Designing a minibinder against a transcriptional repressor

How can a small helical protein grip a surface that mixes oily side chains, charges of both signs and exposed loop backbone? Burying nonpolar groups is generally favorable, but polar groups that lose their water need new partners. That is the problem posed by this site on a transcriptional repressor, whose sequence here may represent a single domain.

Target sequence: MRKTQQKDAIRSAFVLQNRPLSPEEVLVIAQGYTKSLSIATVYRNIHSLIEEGWLESVEMPGQVTRYEVAGKAHHHHFLCRSCGGVYELDGCPAPKEISLPPGFTATGHEFFVFGKCSACPISEVRQLPRTVVVDKQRNHRMAMIDPLEESNE

Starting binder, 90 residues: QNALSLIFKIIKKQEGFSEKEIKKVEKEIEKFLKDKDEELFEKLLAGKASDDEILSLLFDAYHKFRGNKKFRKVMRSVIAEFLKYKDKNQ

Predicted structure:
Amino acid sequence: MRKTQQKDAIRSAFVLQNRPLSPEEVLVIAQGYTKSLSIATVYRNIHSLIEEGWLESVEMPGQVTRYEVAGKAHHHHFLCRSCGGVYELDGCPAPKEISLPPGFTATGHEFFVFGKCSACPISEVRQLPRTVVVDKQRNHRMAMIDPLEESNE
Amino acid sequence: QNALSLIFKIIKKQEGFSEKEIKKVEKEIEKFLKDKDEELFEKLLAGKASDDEILSLLFDAYHKFRGNKKFRKVMRSVIAEFLKYKDKNQ
């Protein structure tokens, strides 16, 4: 059945890539396993797979929602700012005990790492907009203006 | 001959796993498939399951054991090789 082939093409993308994928990434990858796949079909299958408990969402501030196979052991994520790929980080680097104010109860945490993946050259790392910071010592290209302190030079 | 035999052949080729670990994975997959759908399991043994039925079961097994990193790694390899097998036989 065409619908079964499309679902399995999408599941193949998630399993073989073994990392969180955006719907656009799923489309590109899954088209290698089946001919007639639209972005609308990708969204419908992702939604269905979430309802089945097969996928879960990965939310990162300022990022499109990505999805991964649900129910994996506790792990965190790396974002490559050069290509936009998201990858799993094994384990949890957070301290086992976190000091909280009296009466506070923690229910979870999130930890994200940003940088460059191994497939991307360092010279192509994309820079995101920053808060206004005036610092001539930076190695990054910035949209911000150098400090007026340069006037003393 | 049958899909289950092919699956176990792929599992036996996995690097970085002891023979004991490989046999454990084989046993867990066989038990899962039999428990999930005994009729389909018998079709697998008889060589009568379709490639689509087999692939769906492989994804179900992957999902069932997804909390075990070693099992996930083995099943990823099984699924990858089965997709190659399926492509060659079309």
């Amino acid at each position: 059945m065409r619908k079964t082939q499309q679902k399995d093409a999408i599941r193949s993308a998630f399993v073989l890539q073994n990392r969180p994928l955006s719907p656009e990434e799923v489309l590109v990858i899954a088209q290698g396993y089946t001919k007639s796949l639209s972005i609308a079909t990708v969204y419908r299958n992702i939604h269905s797979l979430i309802e089945e408990g097969w996928l879960e969402s990965v939310e990162m501030p300022g990022q499109v929602t990505r999805y991964e196979v649900a129910g994996k052991a506790h792990h965190h994520h790396f974002l490559c700012r050069s290509c936009g790929g998201v990858y799993e980080l094994d384990g949890c680097p957070a301290p086992k005990e976190i000091s909280l104010p009296p009466g506070f109860t923690a229910t979870g945490h999130e930890f994200f790492v940003f940088g460059k993946c191994s497939a991307c050259p360092i010279s192509e790392v994309r820079q995101l907009p920053r808060t206004v910071v005036v610092d001539k010592q930076r190695n990054h290209r910035m949209a911000m203006i150098d400090p007026l302190e340069e006037s003393n030079e | 001959q049958n899909a289950l035999s092919l699956i176990f052949k792929i599992i036996k080729k996995q690097e970085g796993f002891s023979e004991k670990e490989i046999k454990k994975v084989e046993k867990e997959i066989e038990k899962f498939l039999k428990d999930k759908d005994e009729e389909l399991f018998e079709k697998l043994l008889a060589g009568k399951a379709s490639d689509d039925e087999i692939l769906s079961l492989l994804f179900d097994a992957y999902h069932k054991f997804r909390g075990n990193k070693k099992f996930r790694k083995v099943m990823r390899s099984v699924i990858a090789e089965f997709l190659k097998y399926k492509d060659k036989n079309q």

All structures and outcomes below are computed predictions, and none comes from an experiment. Each design is made from, and compared with, the baseline, meaning the best binder so far. Substitutions are always in the binder.

Binder Y62, in helix 4, rests against target V15 and V69. What does Y62→F do?

Result: Predicted binding is about the same, and the baseline stays. F62 keeps those contacts and also meets target W54, which suggests that the tyrosine hydroxyl is dispensable.

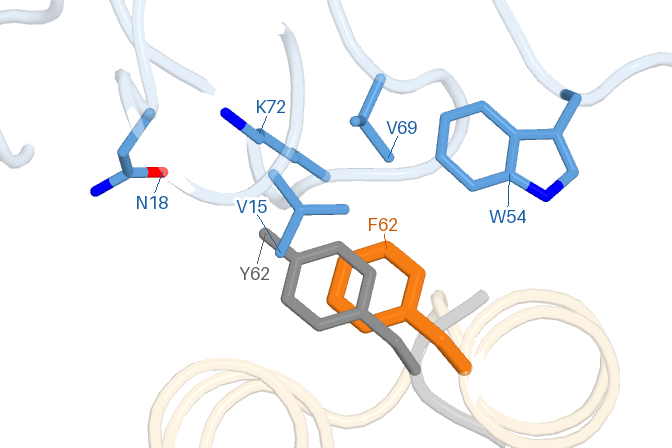
Y62→F near target V15, W54 and V69, with the old side chain in gray, the new one in orange and target residues in blue. Throughout, dashed lines are the polar contacts of just the one model drawn; only those that persist from model to model count as bonds in the text.

Binder K27, in helix 2, has no consistent target contact, while the binder's loop residue G67 grazes target G71. What happens with K27→R and G67→K together?

Result: The pair is predicted to strengthen binding, and both substitutions enter the baseline. K67 forms a hydrogen bond to the backbone of target G71, whereas R27 finds no lasting partner. The new bond is the likelier explanation, although neither substitution is tested alone.

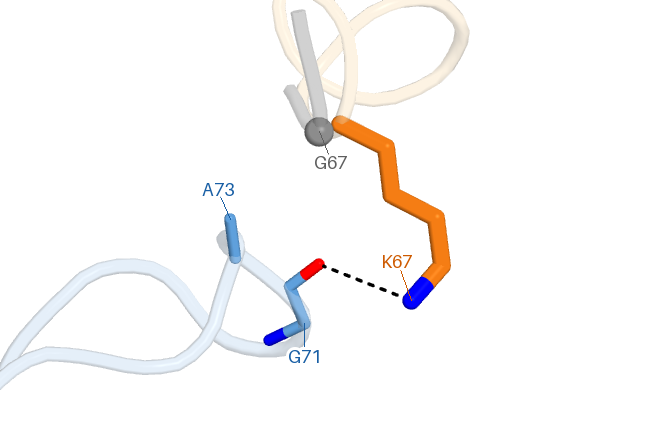
G67→K beside target G71 and A73.

In the same binder loop, R66 hydrogen-bonds to the backbone of target A70 and lies against G71. How does R66→L fare?

Result: It roughly matches the baseline in silico and is not kept. L66 loses the bond but nestles against target V69, G71 and K72, and binder H63 now bonds to the A70 backbone, perhaps compensating. Binder D52 and R72 also sit near like charges, target D8 and K72 respectively.

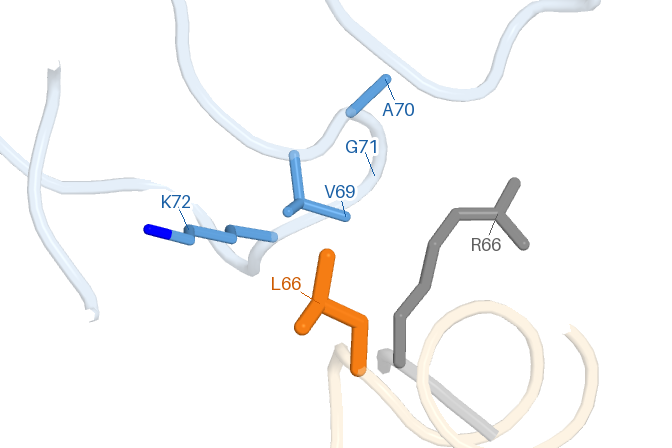
R66→L with target V69, A70, G71 and K72.

Binder H63, in helix 4, touches target W54 and hydrogen-bonds to the backbone of G53. What follows from H63→Y?

Result: Little changes in predicted binding, so H63 stays. Tyrosine preserves both interactions and also leans on target G53. Either polar ring appears able to do this job.

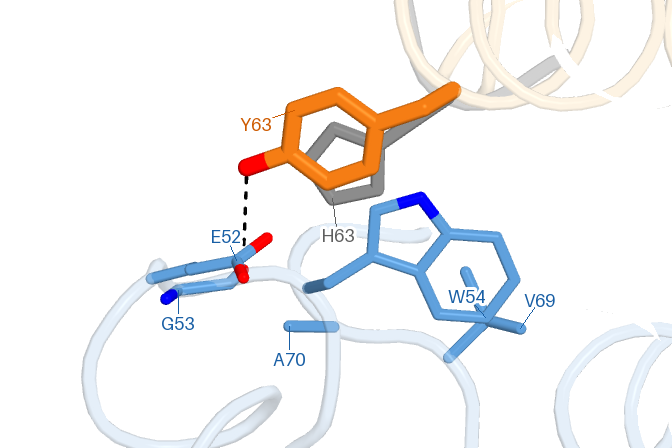
H63→Y near target G53 and W54.

Binder F59, in helix 4, contacts target D8, R11, S12, V15 and W54. Binder R76, in helix 5, hydrogen-bonds to the backbone of target V15 and L16 and lies against V15 and N18. What comes of combining F59→Q and R76→H?

Result: This design is predicted to weaken binding greatly and is set aside. Q59 has no stable hold on the target, and H76 touches L16 without the backbone bonds. Binder I79 gains contact with target V15 and L16, while binder L55 loses target D8. Giving up both nonpolar packing and arginine's long reach probably explains the drop, but their shares cannot be separated.

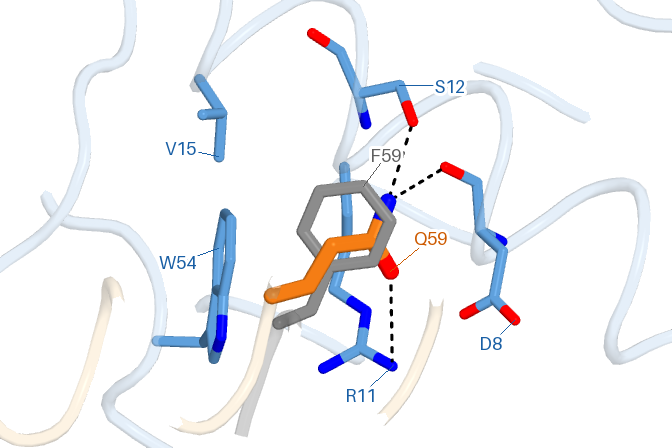
F59→Q with target D8, R11, S12, V15 and W54.

Binder R72, in helix 5, lies against target K72, another positively charged residue. What is the effect of R72→A?

Result: The design performs about like the baseline in silico and is not adopted. A72 makes no regular target contact. Elsewhere, binder R66 and K69 settle against target A70 and A73 respectively, and binder F59 loses target W54. The arginine at 72 seems to offer little net benefit.

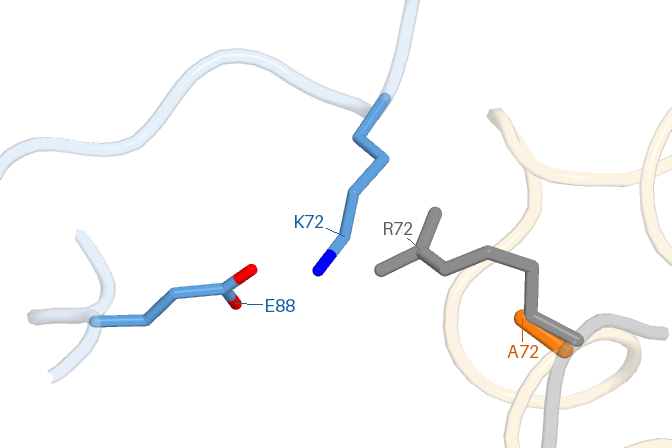
R72→A near target K72 and E88.

Binder S5, in helix 1, has no persistent target partner. What if S5→A accompanies R72→A, which again replaces the arginine touching target K72?

Result: Predicted binding is essentially unchanged, and neither substitution is kept. Neither alanine engages the target, and binder H63 loses its bond to the target G53 backbone. Both replaced side chains appear dispensable.

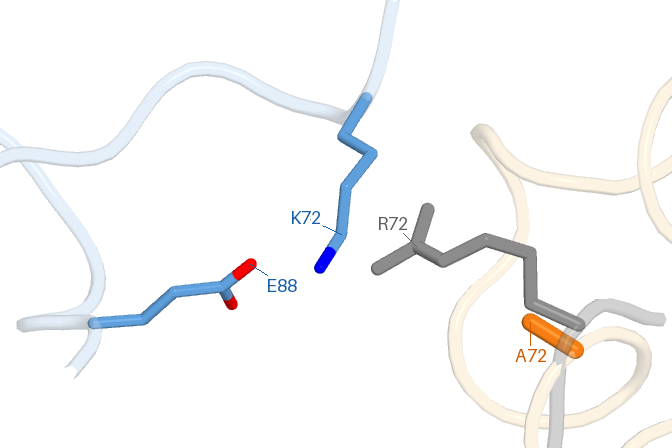
R72→A with target K72 and E88.

Binder loop residue K67 bonds to the backbone of target G71, and binder A80, in helix 5, just brushes target L16. How do K67→F and A80→N fare together?

Result: The design underperforms in silico, so the baseline holds. F67 touches target G71 without the hydrogen bond, and N80 presses against target L16. Binder L55 loses target D8, and binder R72 sits near the like charge of target K72. The missing bond, a polar amide beside an oily leucine, or both could be responsible.

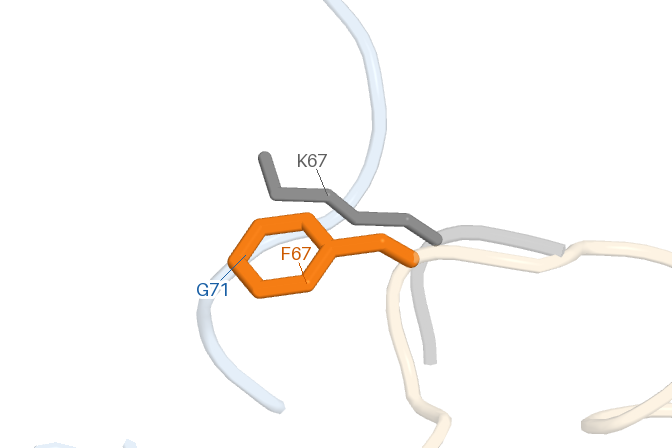
K67→F beside target G71.

In binder helix 5, R72 touches target K72, while R76 bonds to the backbone of target V15 and L16 and contacts N18. What happens when R72→E and R76→E reverse both charges?

Result: The pair is predicted to impair binding severely and is dropped. Both glutamates only skim the target, although binder R66 gains contact with target K72. Glutamate cannot donate hydrogen bonds to backbone carbonyls as arginine can. Since position 72 tolerates alanine, losing R76 is the likelier cause, though this design does not isolate it.

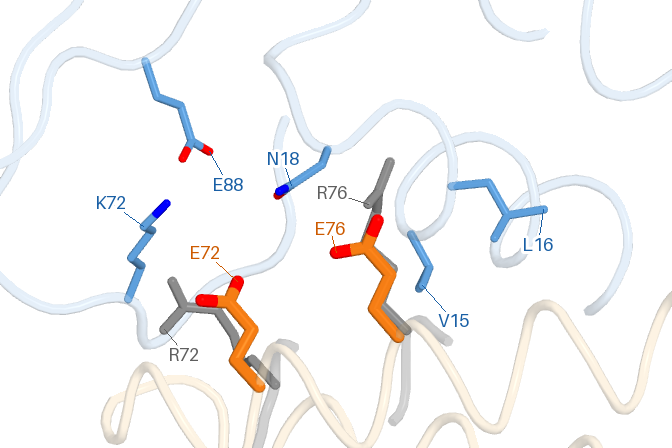
R76→E and R72→E with target V15, L16, N18 and K72.

Farther along helix 5, binder L83 sits against target Y33. Does L83→M make a difference?

Result: There is no clear shift in predicted binding, and L83 remains. Methionine also meets target Y33, while binder L55 loses target D8. Either nonpolar side chain seems to suit the aromatic ring.

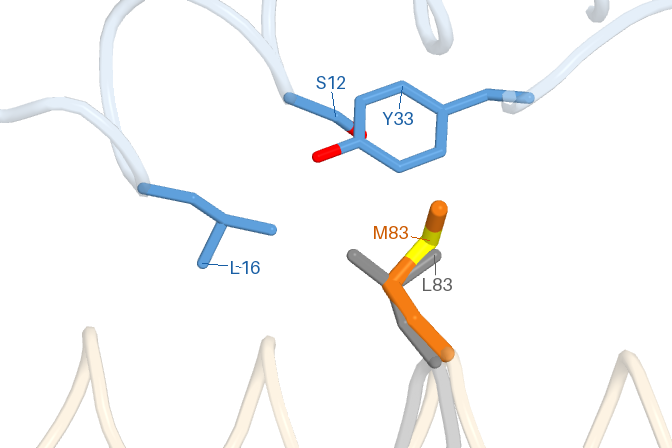
L83→M near target S12, L16 and Y33.

What does R72→Q do to the binder, replacing the helix 5 arginine that rests on target K72 with a neutral amide?

Result: In silico it is about level with the baseline, which is retained. Q72 makes only glancing contact with target K72. As with alanine, any relief of charge repulsion may be small or offset by lost packing.

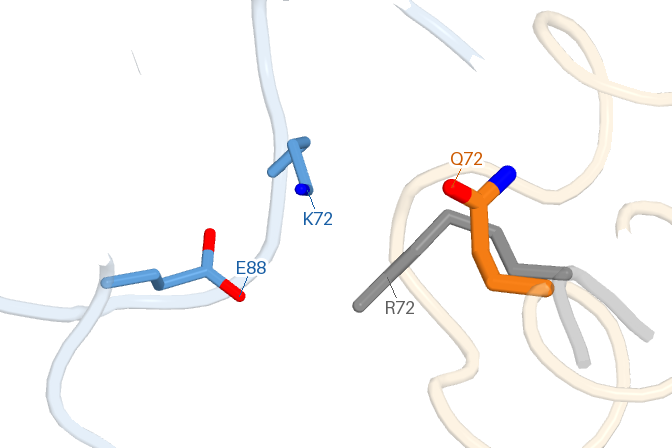
R72→Q near target K72 and E88.

The ring of binder F59, in helix 4, spans target D8, R11, S12, V15 and W54. What is the outcome of F59→L?

Result: This substitution is predicted to improve binding and joins the baseline. L59 keeps target D8, R11 and V15 but gives up S12 and W54, while binder I79 and A80 now pack against target L16. A smaller side chain that is still nonpolar may let helix 5 seat more snugly.

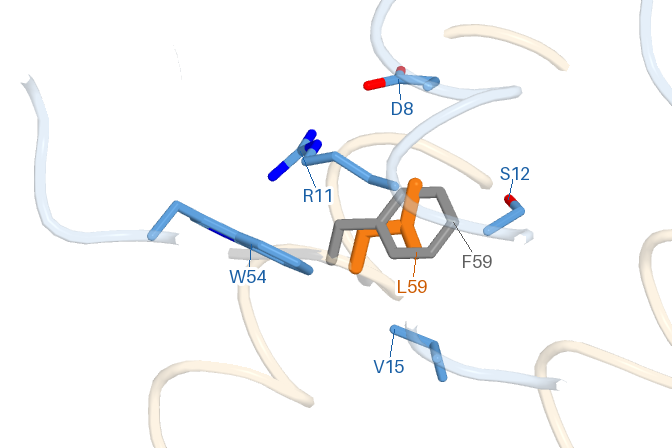
F59→L with target D8, R11, S12, V15 and W54.

In binder helix 5, K69 forms a salt bridge with target D90, and S77 has no regular target contact. What do K69→R and S77→A bring?

Result: Predicted binding holds roughly steady, and neither is carried forward. R69 keeps the salt bridge, and A77 remains unengaged. Either positive side chain appears to serve target D90.

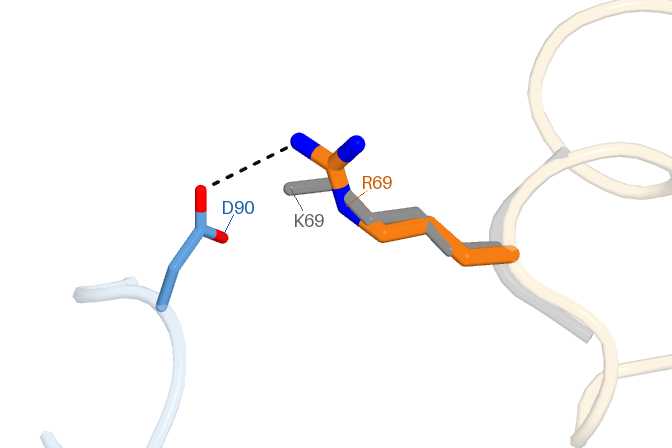
K69→R beside target D90.

Binder K86, in helix 5, makes no sustained contact with the target. How does K86→R compare?

Result: The two designs are comparable in silico, so K86 stays. R86 adds a hydrogen bond to the backbone of target Y33. The contacts do not explain why this brings no gain.

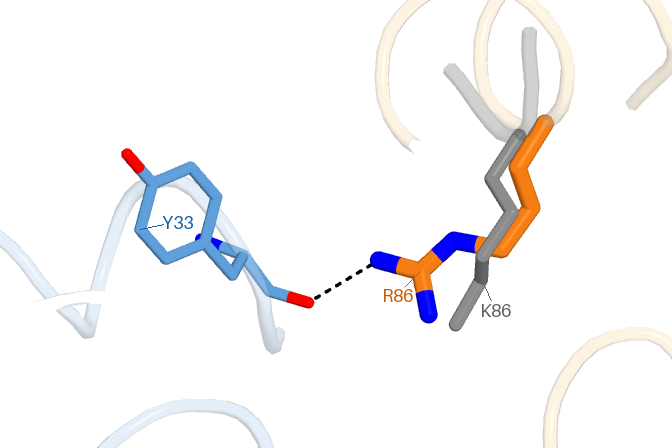
K86→R beside target Y33.

Binder K12, in helix 1, lacks a stable target partner, while binder K69 pairs with target D90. What happens with K12→E plus K69→R?

Result: The pair leaves predicted binding much as it was and is not kept. E12 does not engage the target, and R69 retains the salt bridge while also packing against D90. Preserving the charge pair probably accounts for the similar outcome.

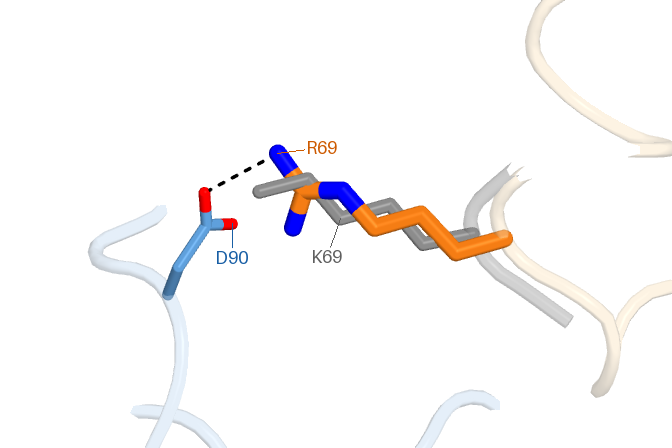
K69→R with target D90.

Binder D60, in helix 4, forms a salt bridge with target R11, and binder loop residue R66 bonds to the backbone of target A70 and touches G71. What follows from D60→E with R66→W?

Result: Together they are predicted to weaken binding, and the baseline stands. E60 keeps the salt bridge, while W66 bonds to the backbone of target A70 and G71 and covers A70, G71 and K72. However, binder K67 loses its bond to target G71, and binder R72 loses target K72. The bulky indole may displace its neighbors, though the longer acid at 60 could also contribute.

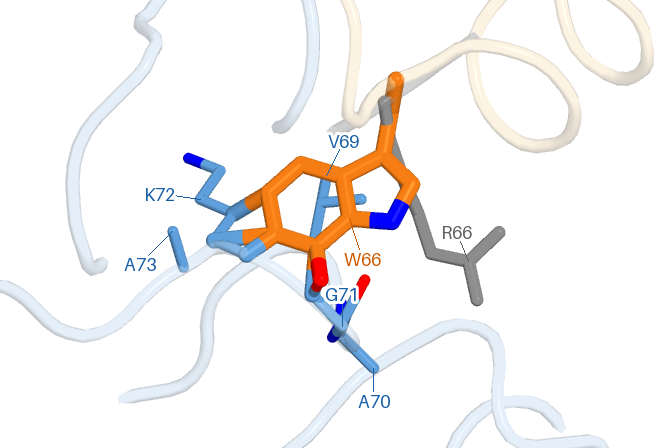
R66→W with target V69, A70, G71, K72 and A73.

The best design overall carries K27→R, F59→L and G67→K, and it outperforms the starting binder in silico by a wide margin. Its interface is modelled with confidence.

Final sequence: QNALSLIFKIIKKQEGFSEKEIKKVEREIEKFLKDKDEELFEKLLAGKASDDEILSLLLDAYHKFRKNKKFRKVMRSVIAEFLKYKDKNQ

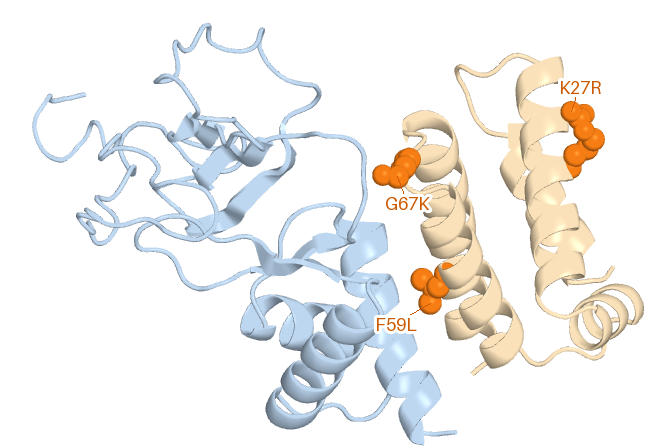
The final complex, with the target in pale blue, the binder in pale orange and the side chains from K27→R, F59→L and G67→K as orange spheres.

What does this target want from a binder? The predictions favor nonpolar packing around target V15 and L16, supplied by binder L59, an aromatic ring at 62, I79 and A80. Leucine is preferred to phenylalanine at 59, and either leucine or methionine at binder 83 suits target Y33.

Around that patch, they favor hydrogen-bond donors that reach the target backbone: binder R76 to target V15 and L16, and binder K67 to target G71. Histidine or tyrosine fits at binder 63 beside target G53 and W54, and binder 66 accepts arginine or leucine. Binder D60 and a positive residue at 69 complement target R11 and D90, and binder D52 bonds to target Q5, although no design tests removing these interactions. Binder 72 tolerates neutral replacements.

The predictions argue against a polar residue at binder 59 combined with histidine at 76, and against acids at both 72 and 76. They also disfavor the binder pairs F67 with N80 and E60 with W66, both of which put a large ring in the loop and lose the hydrogen bond from position 67. Each of these warnings rests on paired substitutions, so it applies most securely to the pair.